Q: The target is a diguanylate cyclase, with this sequence: MLQHYRMFAAYNAWANAFVYEEAAELSDDERKRDLGAFFRSVHATLNHVLYADRIWMTRFAGADTGPVKLDTILHDDFAALRDDREREDLRIIAFVDGMDAVRLEGTFSYTRGTPPKDYTDRYQTTLAHFFNHQTHHRGQVHAMLTMLGRPSPAIDLLYFLRSEDGRRFA

The starting design is an 80-residue minibinder: NPGSPAARRRRARLVRLATRAYEYLREEELSPQAEARLIEMLRNAFRALKEAGVSLSEVPPEHREVFREALESGGRFSIR

Computed backbone of the complex, before any changes:
Amino acid sequence: MLQHYRMFAAYNAWANAFVYEEAAELSDDERKRDLGAFFRSVHATLNHVLYADRIWMTRFAGADTGPVKLDTILHDDFAALRDDREREDLRIIAFVDGMDAVRLEGTFSYTRGTPPKDYTDRYQTTLAHFFNHQTHHRGQVHAMLTMLGRPSPAIDLLYFLRSEDGRRFA
Amino acid sequence: NPGSPAARRRRARLVRLATRAYEYLREEELSPQAEARLIEMLRNAFRALKEAGVSLSEVPPEHREVFREALESGGRFSIR
Repeated sequence: MLQHYRMFAAYNAWANAFVYEEAAELSDDERKRDLGAFFRSVHATLNHVLYADRIWMTRFAGADTGPVKLDTILHDDFAALRDDREREDLRIIAFVDGMDAVRLEGTFSYTRGTPPKDYTDRYQTTLAHFFNHQTHHRGQVHAMLTMLGRPSPAIDLLYFLRSEDGRRFA
Repeated sequence: NPGSPAARRRRARLVRLATRAYEYLREEELSPQAEARLIEMLRNAFRALKEAGVSLSEVPPEHREVFREALESGGRFSIR
């Protein structure tokens, strides 16, 4: 179980590096163009997935997220967004690599909503959601890159597992 | 071909990874396991950059000294 989540943390960082590399080749107008996606644009979708990761990482740390708004734009500036994504990916790797099996089999608690309510969730199922949500939205960004005329990066998990960085998990 | 677009892109990704890992290790308090993992990532990135023939002109100016030291030593570096 724990090695499985360590694999996904490493994969997330690897996949994001390729996606953001292609997004960097777009103009700011292209990144922000409304393509009809759920969060409309490449830029908004990248902001959403970073924001969702930040919300969960805050809850894992036992801290209060404050009010949550799903379409939050953390960074209007792409370079700042990319830097923050990269830092968050290292934070996720550090978090998962620092866990042990006892903690992973446990729960964590947080407050959310209006009015505020207390929740207790399992680490295992919440981490499954966490990494699945990243892959879900990365797939949306992958499709939008193609719509904007960029080559789609080859980011299947299998390609990661065959790469130098992923081979230790294969 | 070290001059190809693919090779330049790979070096750029490695430079970004090494830069962020180095900054993170300096700025954050980590468990021993997490610290060891990030140190391993940074060492592997420096080794790959050396093998790829990275130029220091490809490294942000503020990090060129630590990159030079790591590339000359085969991946050794100082966090402090």

Where do they meet?

A: The site is mostly helical. It includes the target's acidic E21, E22, E25, D83, E86 and D97, its nonpolar A17, F18, L90, I93 and A94, and several arginines. The binder faces it with its first two helices. All structures and binding effects here are computed, not measured. Each candidate is made from and compared with the reference, the best design so far.

Q: What about R to G at position 20 with A to V at position 21?

A: In the binder's first helix, R20 forms salt bridges with target D83 and E86, while A21 grazes target L90. Predicted binding is weaker. V21 packs against L90, but glycine gives up the bridges and may loosen the helix, which probably outweighs that contact.

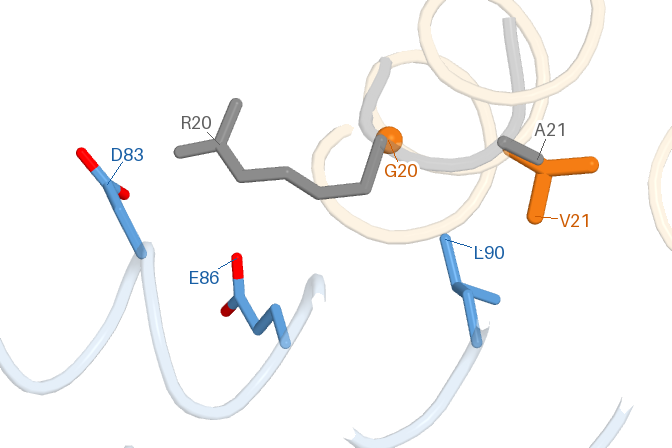
The swaps R to G at position 20 and A to V at position 21, with old side chains gray, new ones orange, and target D83, E86 and L90 blue. These views use one predicted model apiece and draw its polar contacts as dashes; only those that persist from model to model count as bonds in the text.

Q: And R to Y at position 16 with R to H at position 37?

A: Binder R16 pairs with target D83 and E86 and lies against R82; R37, in the binder's second helix, pairs with target D97. Predicted affinity falls sharply. No reliable pose emerges, perhaps because both helices lose a charged anchor.

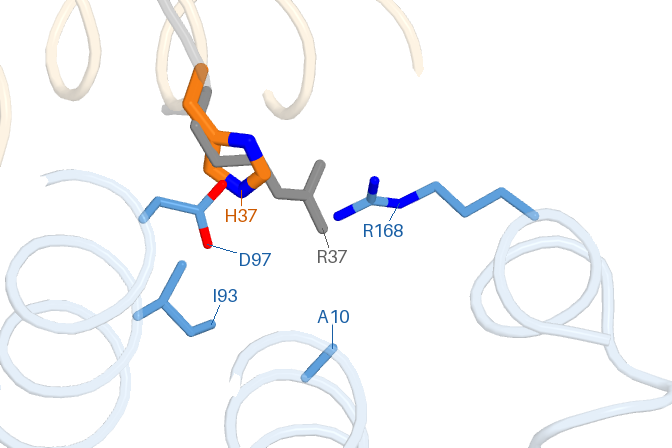
R to H at position 37, overlaid on the reference pose near target I93, D97 and R168.

Q: What happens with R to H at position 13 and A to W at position 34?

A: Binder R13 rests on target A17 and F18 and bridges to E21, while binder A34, in the second helix, sits against target A94. This candidate is a far poorer predicted binder, and its placement is uncertain. Histidine's shorter reach, tryptophan's bulk or both could be responsible.

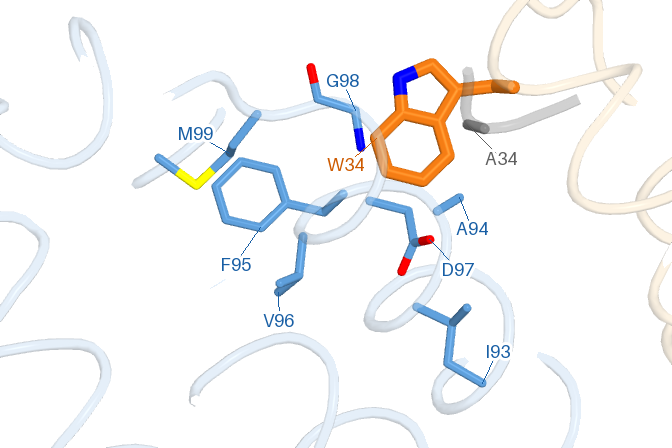
A to W at position 34, overlaid on the reference pose near target A94, D97 and G98.

Q: What about E to R at position 69?

A: Binder E69, in the third helix, makes no lasting contact with the target. The predicted effect is negative. Arginine makes none either, so the contacts do not explain this.

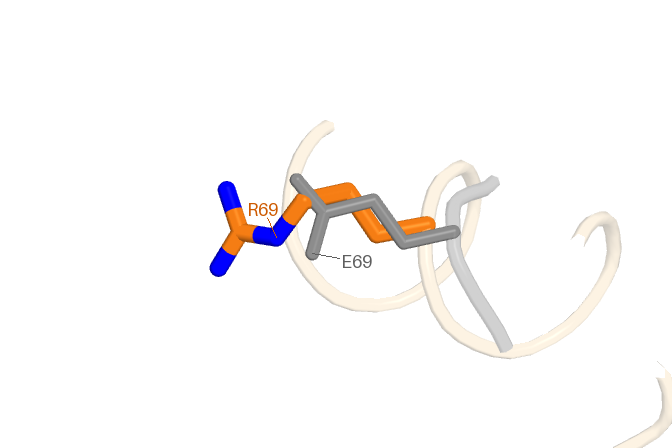
E to R at position 69, with no target residue close enough to draw.

Q: How about R to Q at position 9 with R to K at position 16?

A: Binder R9 bridges to target E21, E22 and E25, and binder R16 to target D83 and E86. The modelled interaction gets much weaker, with no dependable pose. Glutamine removes a charge and lysine offers fewer hydrogen bonds than arginine, so either could contribute.

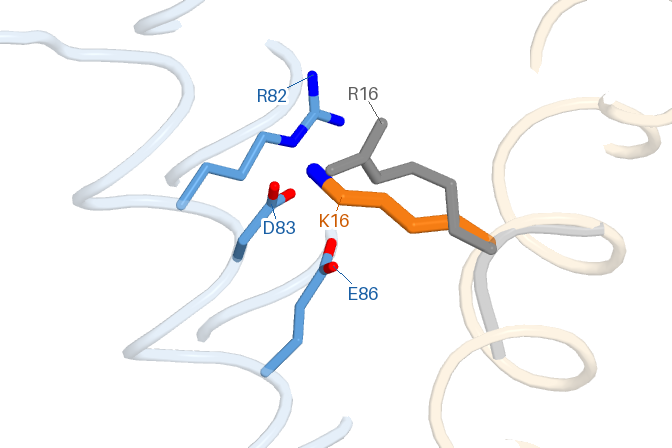
R to K at position 16, overlaid on the reference pose near target R82, D83 and E86.

Q: And A to L at position 21?

A: Binder A21 only just reaches target L90. Predicted affinity rises, and this candidate becomes the reference. Leucine nestles against L90, probably burying nonpolar surface that alanine leaves exposed.

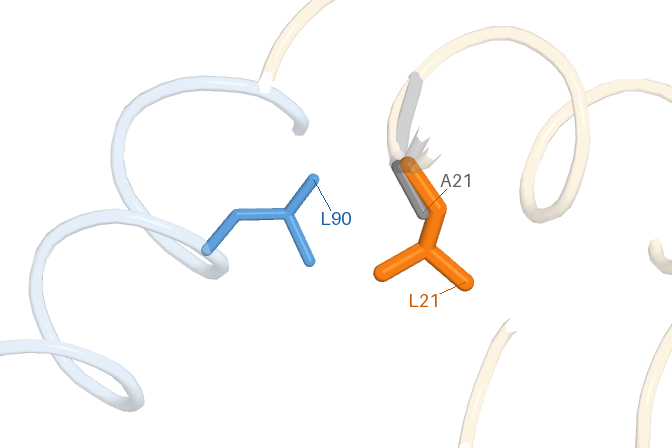
A to L at position 21, beside target L90.

Q: What do N to S at position 1 and A to G at position 34 do?

A: Binder N1, in the terminal loop, has no steady partner, while A34 touches target A94. Predicted binding is far weaker. Glycine merely brushes target A94 and G98, and binder R13 loses target A17, although binder R10 and L38 gain contacts with target E164 and I93. Poorer packing or a looser helix at position 34 is plausible, but that swap is not isolated.

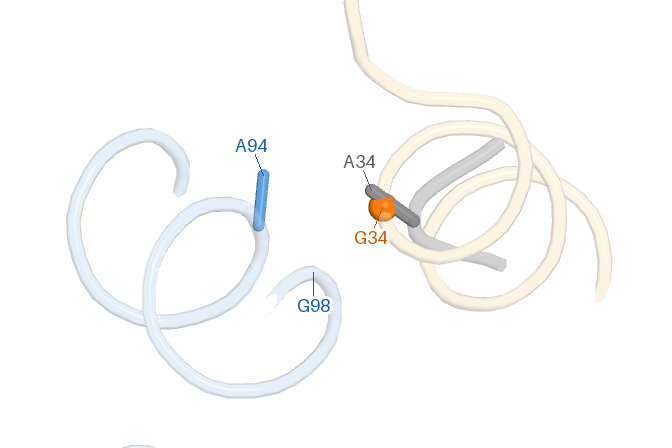
A to G at position 34, beside target A94 and G98.

Q: What about Y to E at position 24 with M to W at position 41?

A: Binder Y24, in the first helix, lies across target L90 and R91; binder M41, in the second, meets target I93. The predicted effect is strongly negative, and the pose is unresolved. Glutamate may be ill suited to the nonpolar L90, and tryptophan may crowd I93.

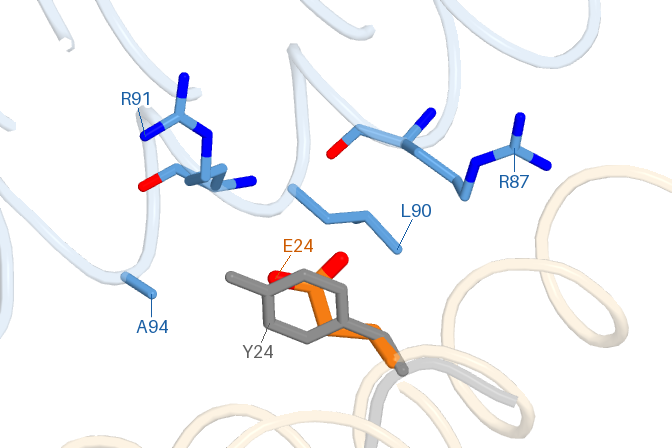
Y to E at position 24, overlaid on the reference pose near target R87, L90 and R91.

Q: And R to F at position 20 with L to K at position 21?

A: Binder R20 pairs with target D83 and E86, and binder L21 leans on target L90. Predicted affinity falls steeply, leaving no trustworthy pose. The likely problem is a double mismatch: a nonpolar ring facing acids and a charge facing leucine.

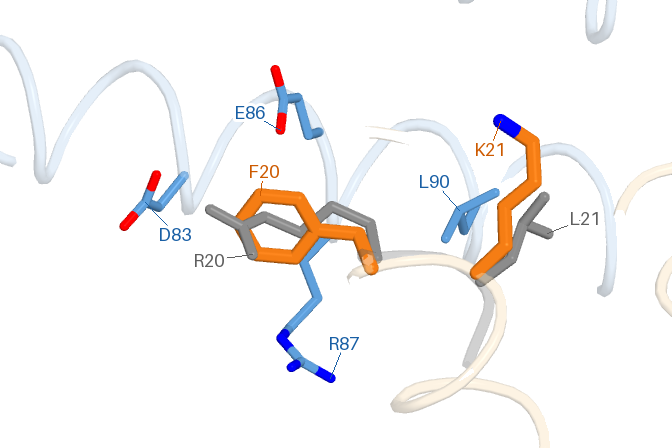
R to F at position 20 and L to K at position 21, with target D83, E86, R87 and L90.

Q: How does R to E at position 16 fare?

A: Binder R16 bridges to target D83 and E86, despite the like charge of target R82 nearby. The modelled interaction gets far weaker. No reliable contacts can be assigned, but repulsion from the acids probably outweighs any attraction to R82.

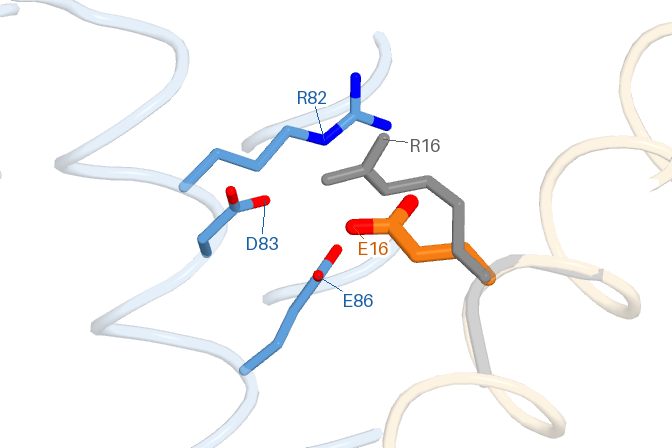
R to E at position 16, overlaid on the reference pose near target R82, D83 and E86.

Q: What about L to N at position 38?

A: Binder L38, in the second helix, just skims target I93. The result is a much poorer predicted binder with no settled pose. So light a contact hardly explains this; leucine may instead support the binder's own fold, and asparagine is less suited to helices.

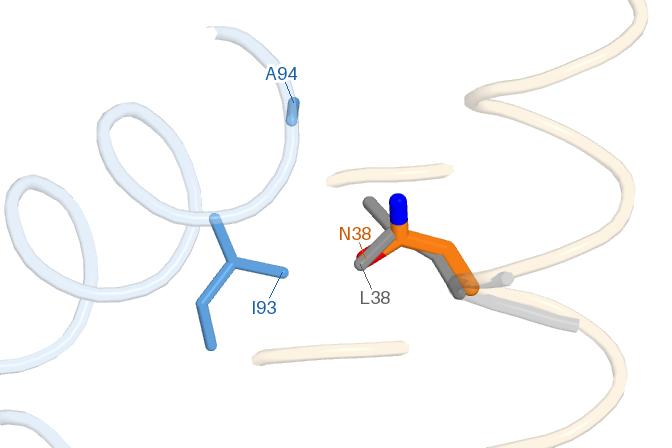
L to N at position 38, overlaid on the reference pose near target I93 and A94.

Q: And A to I at position 34?

A: Binder A34 rests against target A94. Predicted binding is much weaker. Isoleucine touches both A94 and G98 on the target, and binder R10 gains a bridge to target E164. Despite the added contacts, a branched side chain may fit badly where the helices approach closely.

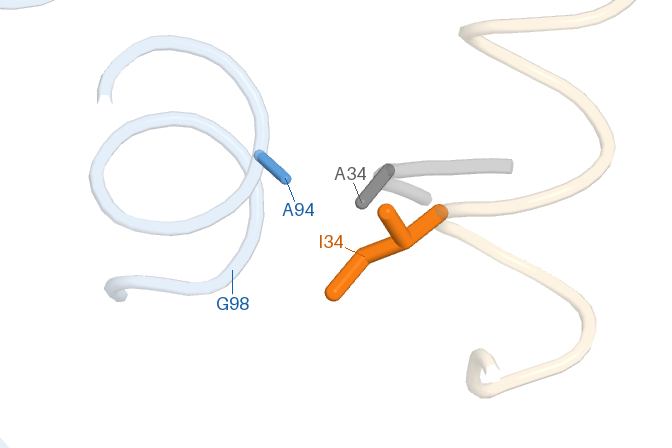
A to I at position 34, beside target A94 and G98.

Q: What about A to M at position 34?

A: This replaces the same methyl group against target A94. Predicted affinity falls a long way, and the binder cannot be placed reliably. Methionine is flexible and unbranched, which suggests that size itself matters here.

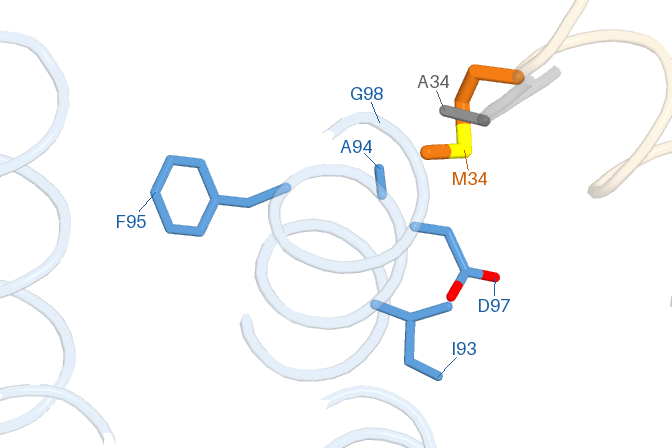
A to M at position 34, overlaid on the reference pose near target A94, D97 and G98.

Q: What comes of R to M at position 20 with Y to I at position 24?

A: Binder R20 bridges to target D83 and E86, and binder Y24 covers target L90 and R91. The modelled interaction gets much weaker. The pose shifts, with both new residues touching target R87 and L90, and binder E23 and E28 bridging to target R87 and R91. However, the position 20 bridges disappear, binder R9 stops packing against target E21, and binder R13 leaves target A17 and F18. Those losses probably dominate.

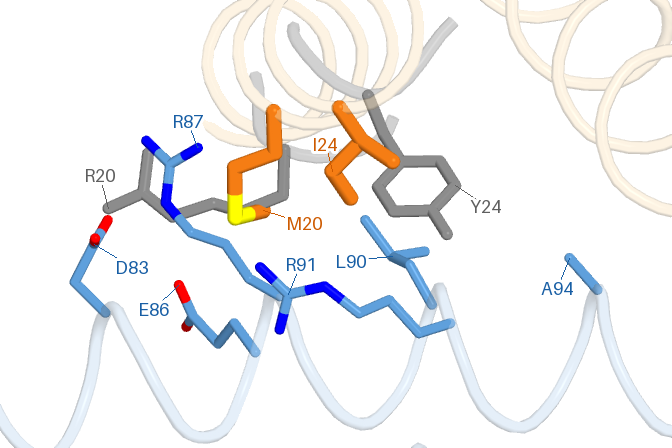
R to M at position 20 and Y to I at position 24, with target D83, E86, R87, L90 and R91.

Q: And L to I at position 21 with A to V at position 34?

A: Binder L21 and A34 meet target L90 and A94, respectively. The predicted effect is negative. Both contacts persist, so they offer no clear explanation. Valine's bulk would fit the pattern at position 34, but either swap could contribute.

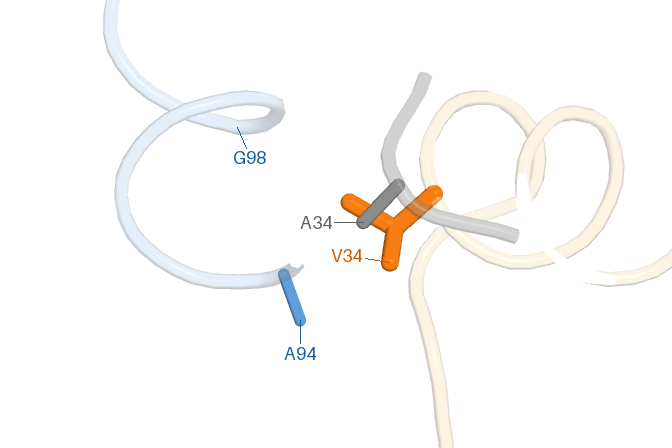
A to V at position 34, beside target A94 and G98.

Q: What about R to K at position 9?

A: In the reference, binder R9 lies against target E21 and bridges to E21 and E22. Predicted binding is about the same, so the reference stays. Lysine keeps the packing without the bridges, while binder Q33 gains a hydrogen bond to the backbone of target D97. Either the bridges matter little or the new contact compensates.

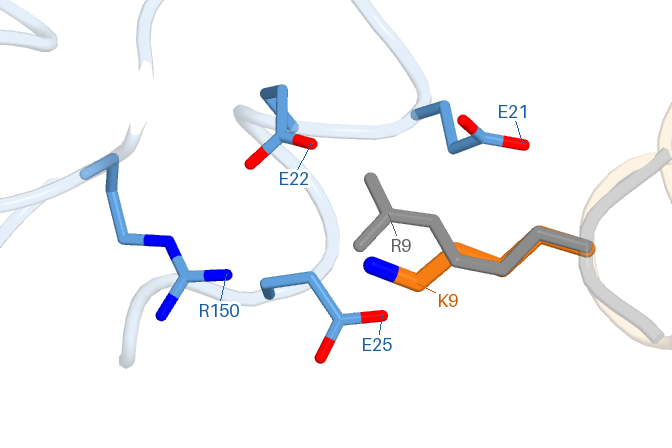
R to K at position 9, with target E21, E22, E25 and R150.

Q: How about P to R at position 5 with E to R at position 35?

A: Neither P5, in the binder's first helix, nor E35, in its second, touches the target consistently. The modelled interaction gets stronger, and both swaps enter the reference. Contacts do not explain it: binder R5 sits near the like-charged target R150, and binder R35 has no steady partner. Added positive charge may suit the acidic site, or removing proline may steady the helix.

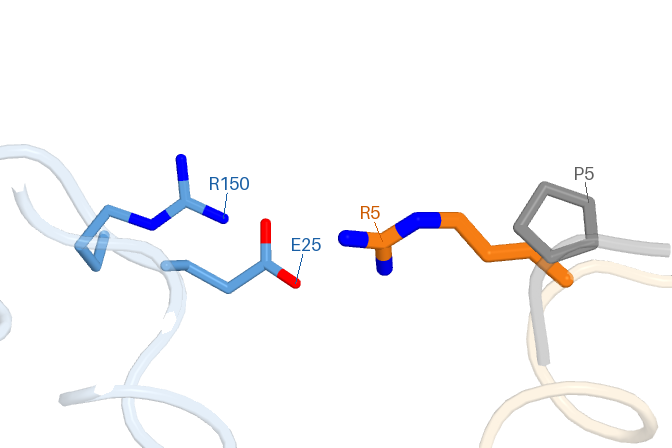
P to R at position 5, with target E25 and R150.

Q: And R to K at position 9 with Y to L at position 24?

A: Binder R9 pairs with target E21 and E22, while binder Y24 spans target R87, L90 and R91. Predicted affinity falls. Lysine loses the bridges, and leucine keeps L90 and R91 but misses R87. Binder E28 switches from target R87 to R91, and binder R13 loses target A17. Lysine alone changes little in the previous reference, so losing tyrosine's broad ring is the likelier cause.

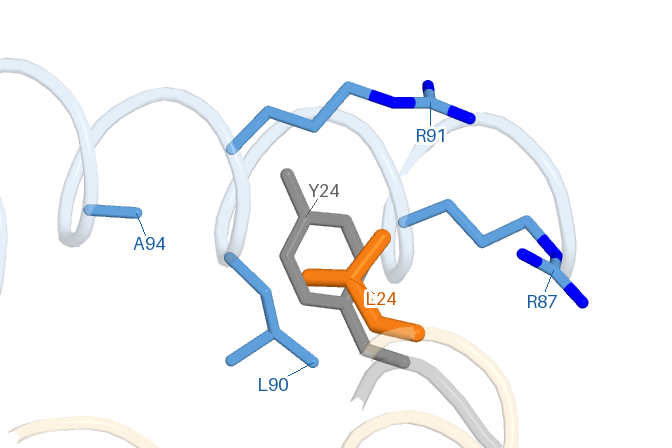
Y to L at position 24, with target R87, L90, R91 and A94.

Q: Which design is best overall?

A: It carries A to L at position 21, P to R at position 5 and E to R at position 35. Its predicted binding is far stronger than the starting design's, and its interface is modelled with confidence. Its sequence is: NPGSRAARRRRARLVRLATRLYEYLREEELSPQARARLIEMLRNAFRALKEAGVSLSEVPPEHREVFREALESGGRFSIR

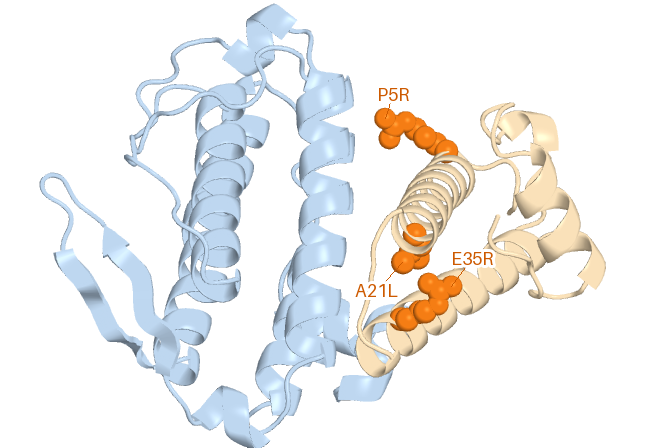
The whole final complex, with the target pale blue, the binder pale orange and the side chains that differ from the start as orange spheres.

Q: What does this target want from a binder?

A: The predictions favor a first helix that offers positive side chains to the target's acids: binder R13 at target E21, and binder R16 and R20 at target D83 and E86. Binder position 9 tolerates lysine as well as arginine. They also favor leucine at position 21 against target L90, and tyrosine at 24 across target R87, L90 and R91, with binder E27 and E28 pairing with R87.

On the second helix, they favor alanine at 34 against target A94 and leucine at 38, with R37 facing target D97 and M41 facing target I93. Arginines at 5 and 35 are favored as a pair. The evidence for binder positions 13, 20, 24, 37 and 41 likewise comes only from combined swaps.

The predictions argue most directly against an acid at binder position 16, bulk at 34 and asparagine at 38, and less strongly against arginine at 69. They also suggest avoiding glycine at 34 and any trade of the position 20 salt bridges for nonpolar contact.